The binder covered a patch of the target where a proline-rich stretch and an exposed tryptophan lay beside a helix with a hydrophobic face and an arginine near each end. The target was a methylated-DNA-[protein]-cysteine S-methyltransferase DNA binding domain-containing protein from Micromonosporaceae, and the binder was a 67-residue minibinder with two helices.

Target sequence: MTTTRRAVVTASRTRLFCVVTAATPASPPILWPAVTPDEYVEAVLELVERIPPGQAMSYGAVADALAERSGRASARLVGAIMSRHGSGVPWHRVVNASGGMPPALAAEARARWLAEGTPLRQDRVDMRAAGWWPGEGM

Starting design: PPFPRLTREERRRERLELFQDFVRMWRGQLEYYRENGLTDPEAVLADFEASLAWFREFVRSLEADEE

A model of the two together, with the target as the first chain:
Amino acid sequence: MTTTRRAVVTASRTRLFCVVTAATPASPPILWPAVTPDEYVEAVLELVERIPPGQAMSYGAVADALAERSGRASARLVGAIMSRHGSGVPWHRVVNASGGMPPALAAEARARWLAEGTPLRQDRVDMRAAGWWPGEGM
Amino acid sequence: PPFPRLTREERRRERLELFQDFVRMWRGQLEYYRENGLTDPEAVLADFEASLAWFREFVRSLEADEE
Repeated sequence: MTTTRRAVVTASRTRLFCVVTAATPASPPILWPAVTPDEYVEAVLELVERIPPGQAMSYGAVADALAERSGRASARLVGAIMSRHGSGVPWHRVVNASGGMPPALAAEARARWLAEGTPLRQDRVDMRAAGWWPGEGM
Repeated sequence: PPFPRLTREERRRERLELFQDFVRMWRGQLEYYRENGLTDPEAVLADFEASLAWFREFVRSLEADEE
């Protein structure tokens, strides 16, 4: 299974992304975005700016939210984007699947979570309570 | 507030982890092809080449912006 949708199953994955020759374009789920790498970076940062205070998305959820428009990348690509380009956006609102942050950012992230009233569990964001998904008009 | 820069060693480790992730995803893609009877070697190779090209450009973009 090259792509697993744990919580979200949609019919919108019928779009073909990777075929250069048209004989049987079937349809593997696209692994990489249909946009350029730079355009994908911008899409990630724009989405992150929309996450409300006190709420969060996982790296994988960011990739899932962008998949329809921009093609899916991996949670790890989103994480790399955040580590390199995240300083100008609310980076503390994007966390790993368990609600954690890289060690170098953990203390700063915790300070921002506390200031925003972000639901926490131990030293991590409580993703069941804080998880956010963009609505219409992403 | 200052955003910590990755050290040279941390950037090397990140690139390796991204590559490992790419390989893992590609192996899953091959399994999808086998399970669905999509075995035309030229089409599979073209998909790999496009995927790898995107990945290499992404990694290059990360390195350029770090500087």

All structures and binding outcomes here came from computational prediction, not from measurement.

## Variant 1: R11E/S51Y

Binder R11, in the first helix, rested against target R84, while S51, in the second, touched target W32. Substituting both was predicted to impair binding severely, and no reliable complex emerged. Tyrosine may have crowded the tryptophan, though its effect could not be separated from the charge reversal.

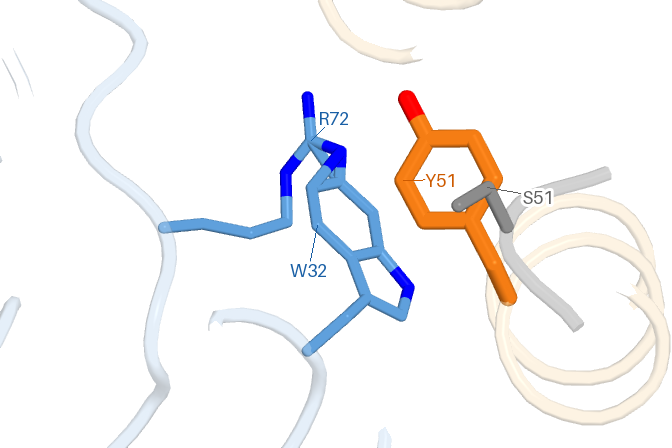
S51Y, with the old side chain in gray, the new one in orange, and target W32 and R72 in blue. The close-ups each come from a single predicted structure, whose polar contacts are dashed; some don't hold up in repeat predictions, and the text doesn't count them.

## Variant 2: F22I/L62R

In the starting design, F22 contacted target W32, and L62 lay against target R84 and hydrogen-bonded to it through the backbone. This variant was predicted to bind far worse. Its placement was uncertain, but losing an aromatic partner for the tryptophan or putting two arginines together could each have been costly.

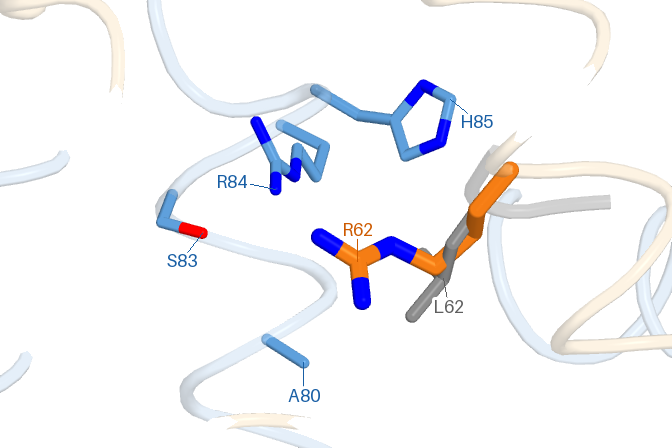
L62R with target A80, S83, R84 and H85.

## Variant 3: R11L

Binder R11, the neighbor of target R84, became leucine. The substitution was predicted to be harmless but no help, and was not kept. Leucine only grazed that arginine, and the binder shifted, gaining contact with target A80 while losing a hydrogen bond to target P29. The binder's arginine appeared dispensable.

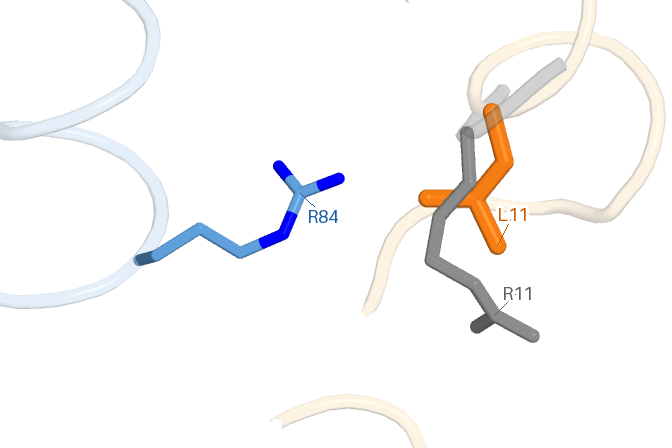
R11L with target R84.

## Variant 4: L18K/E31K

Two first-helix residues became lysine: L18, which nestled among target R76, L77 and A80, and E31, which had no lasting target contact. The pair was expected to hurt badly. No bound arrangement could be trusted, plausibly because position 18 now brought a positive charge into a hydrophobic spot beside an arginine, although neither substitution was tried alone.

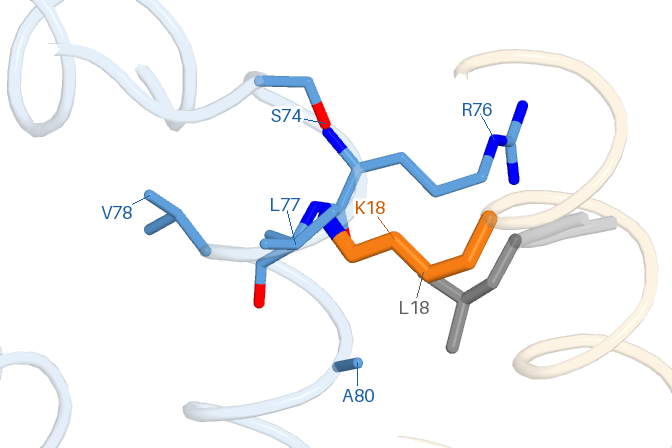
L18K laid onto the earlier design's pose, with target S74, R76, L77, V78 and A80.

## Variant 5: W54M

Binder W54 reached from the second helix to target W32, P33, T36, P37, Y40 and L77, and hydrogen-bonded to the target backbone at P33 and V35. Methionine here was predicted to be very harmful, leaving no dependable pose. A thin, flexible chain probably could not fill the space of the broad indole ring, and it lacked the ring's hydrogen-bond donor.

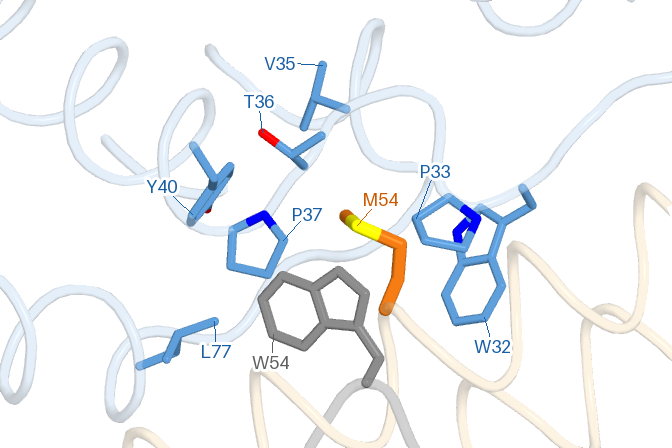
W54M among target W32, P33, V35, T36, P37, Y40 and L77.

## Variant 6: E31D

This substitution shortened binder E31, which made no persistent contact with the target. Predicted binding was essentially unchanged, so the starting design stayed. Aspartate kept the charge and also remained clear of the target, which likely explained the indifference.

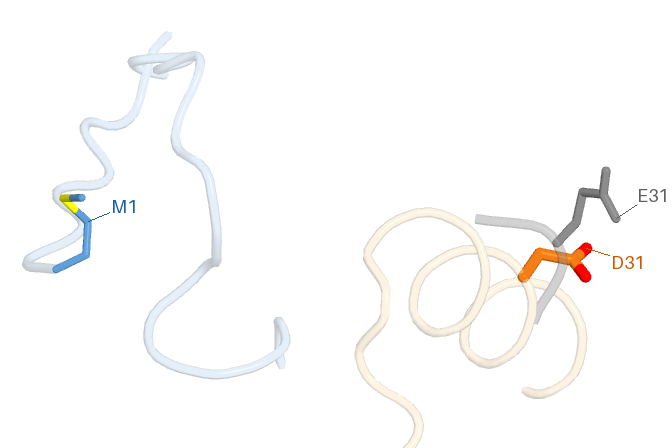
E31D with target M1.

## Variant 7: Y33R/F58M

Binder Y33 brushed target P28, whereas F58, in the second helix, sat against target P37, L77, A80 and I81. Replacing both was predicted to make binding much worse. The binder could not be placed with confidence. Removing a ring from that hydrophobic cluster seemed the likelier cause, but the new arginine may have contributed.

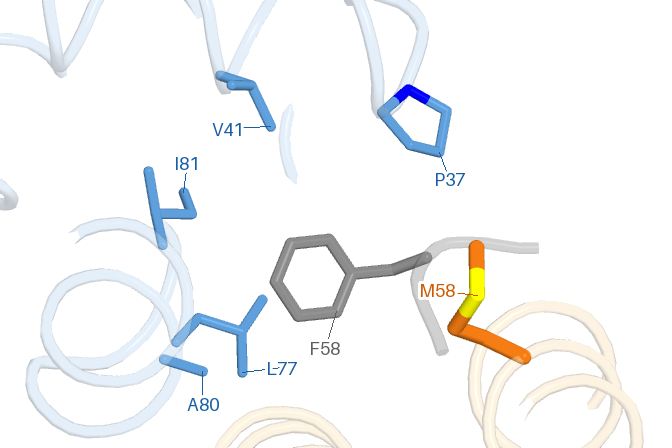
F58M laid onto the earlier design's pose, with target P37, V41, L77, A80 and I81.

## Variant 8: L38M/L62K

L38 lay in the binder's connecting loop without a regular target partner, and L62 leaned on target R84. Together the substitutions were predicted to impair binding. Methionine stayed off the target, while lysine still touched the arginine but lost the backbone hydrogen bond. Charge repulsion would fit both this result and the variant containing L62R, though neither isolated position 62.

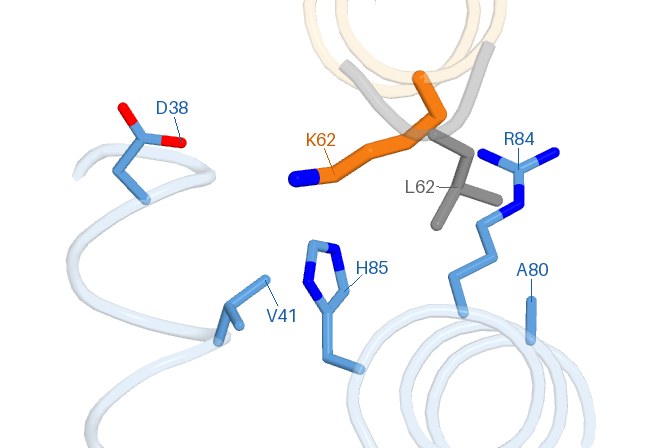
L62K with target D38, V41, A80, R84 and H85.

## Variant 9: F58I

This time binder F58, which bridged target P37 and the helix bearing L77, A80 and I81, changed alone. Isoleucine was expected to hurt greatly, and it gave no convincing complex. Hydrophobic character was apparently not enough: the site seemed to need the reach and flat shape of phenylalanine.

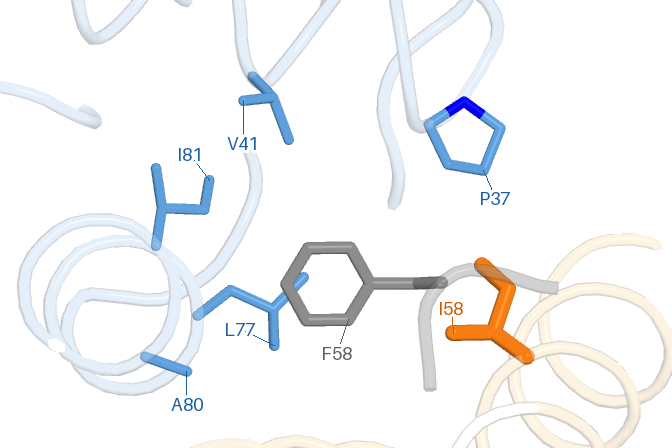
F58I laid onto the earlier design's pose, with target P37, V41, L77, A80 and I81.

## Variant 10: S51K

Lysine replaced the binder's small S51, next to target W32. The variant was predicted to bind far worse, with no well-defined pose. As with the earlier tyrosine, a large side chain may simply not have fitted beside the tryptophan.

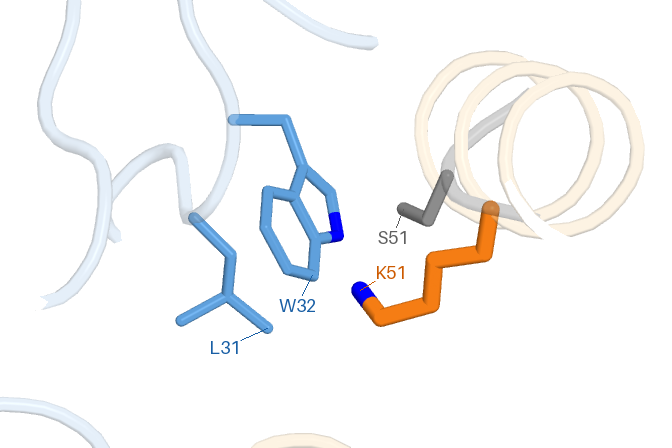
S51K laid onto the earlier design's pose, with target L31 and W32.

## Variant 11: F3L/E66S

Near the binder's two ends, F3 touched target S83, G86, S87, W91 and L105, and E66 formed a salt bridge with target R84. The pair was predicted to be roughly neutral and was not carried forward. Leucine retained those contacts except target S83, while serine gave up the salt bridge. Both ends seemed tolerant, unless opposing effects had cancelled.

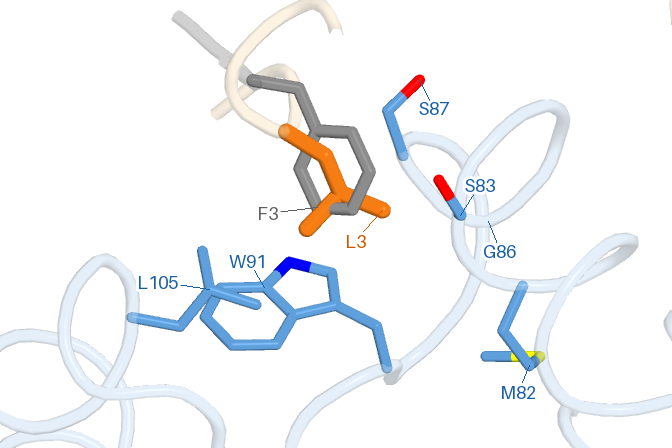
F3L with target M82, S83, G86, S87, W91 and L105.

## Variant 12: M25I

Binder M25, in the first helix, lay against target L31 and S74. Isoleucine was expected neither to help nor to hurt, leaving the starting sequence as the best design so far. It touched target L31 and R72, and binder Q29 lost its hydrogen bond to the target backbone. This site apparently accepted either hydrophobic shape.

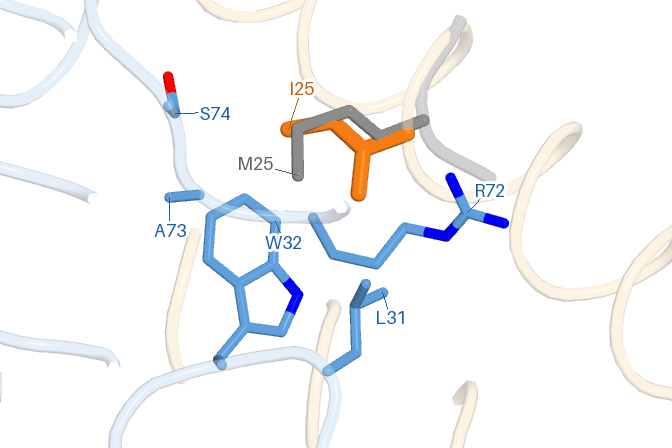
M25I with target L31, W32, R72, A73 and S74.

## Variant 13: D21Q

Binder D21 hydrogen-bonded to target S74 and rested against target R76. Glutamine in its place was predicted to be harmful. It kept the arginine contact but lost the hydrogen bond, and binder E17 and Q29 lost packing against target R76 and L31, respectively. A short, negative side chain probably suited this serine and arginine pair better than a longer, neutral one.

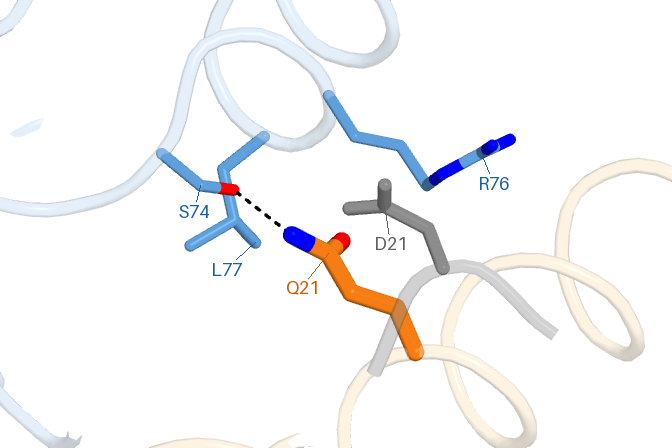
D21Q with target S74, R76 and L77.

## Variant 14: Q29R

Farther along the first helix, Q29 hydrogen-bonded to the backbone of target P29 and contacted target L31. Arginine was predicted to improve binding, and this variant became the best design so far.

The new side chain only skimmed target I30, L31 and W32, so its own contacts did not explain the gain. Elsewhere, binder D21 gained a salt bridge to target R76, binder P2 reached target L105, and target A80 lost contact with binder L18 but met L62. The benefit may have come from this wider resettling.

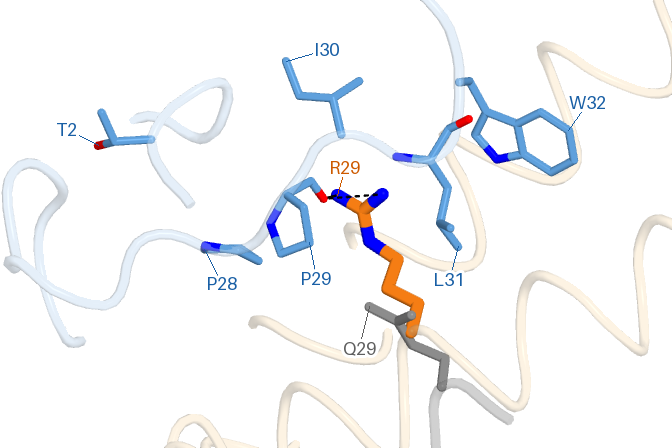
Q29R with target P28, P29, I30, L31 and W32.

## Variant 15: L18V

With Q29R in place, binder L18 contacted target R76 and L77. Shortening it to valine was predicted to impair binding sharply. Valine hardly reached target R76, L77 or A80, and contacts in the binder's opening loop were reshuffled. Leucine's extra length likely mattered, and valine's lower preference for helices may have added to the cost.

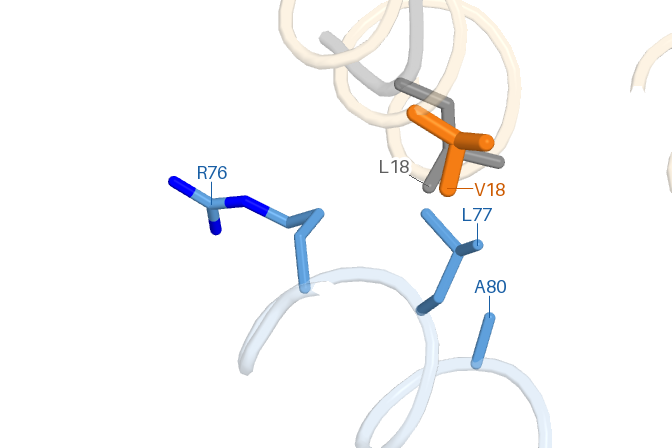
L18V with target R76, L77 and A80.

## Variant 16: N36Q/E66D

In the Q29R design, binder N36 lightly touched target A26, and E66 lay against target R84 in a salt bridge. The two substitutions were predicted to be helpful together, and both were kept. Glutamine had no stable target contact, while the shorter aspartate preserved the salt bridge. Binder P2, S51 and W54 lost contact with target L105, W32 and P33, respectively. These changes offered no clear explanation, and neither substitution could be credited alone.

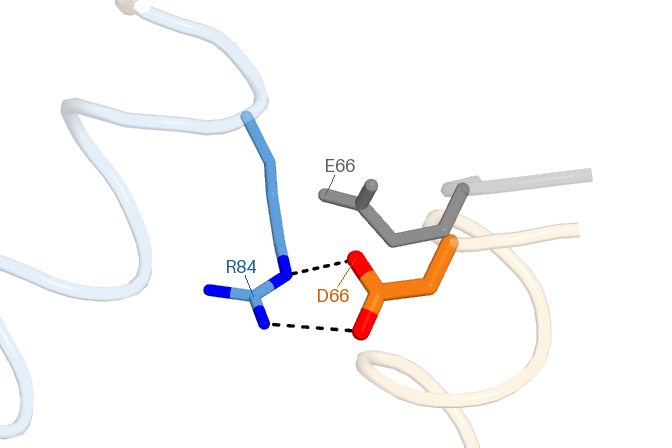
E66D with target R84.

## What this target wants from a binder

The best design overall carried Q29R/N36Q/E66D and was predicted to bind far better than the start, with a confidently modelled interface.

Final sequence: PPFPRLTREERRRERLELFQDFVRMWRGRLEYYREQGLTDPEAVLADFEASLAWFREFVRSLEADDE

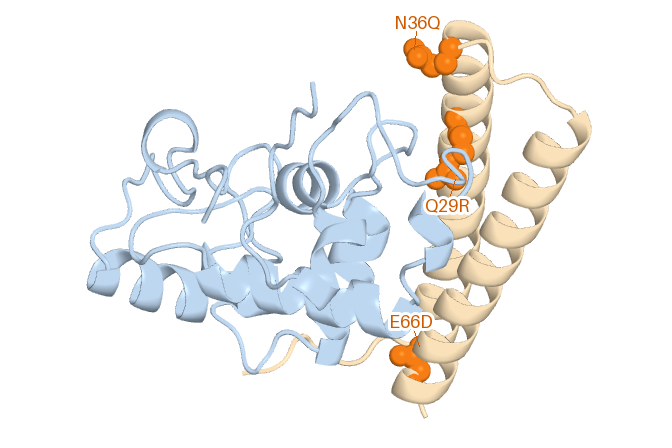
The final complex, with the target in pale blue, the binder in pale orange, and the side chains changed by Q29R/N36Q/E66D as orange spheres.

The predictions favored a hydrophobic center with specific shapes: tryptophan at binder position 54 against target W32, P37 and Y40, phenylalanine at 58 against target P37, L77 and I81, and leucine at 18 against target R76 and L77. Smaller hydrophobic replacements were very costly at all three, whereas positions 3 and 25 appeared more forgiving.

Around that center, the favored design met the target's arginines with acidic side chains: binder E17 and D21 at target R76, and binder E14 and D66 at target R84. Of these, only D21, which also hydrogen-bonded to target S74, was supported by a single substitution. The predictions also preferred arginine at binder position 29, which hydrogen-bonded to the backbone of target P29 in the final complex, and the N36Q/E66D pair.

They argued against bulky residues at binder position 51 and, more tentatively because those substitutions came in pairs, against positive charges at 18 and 62.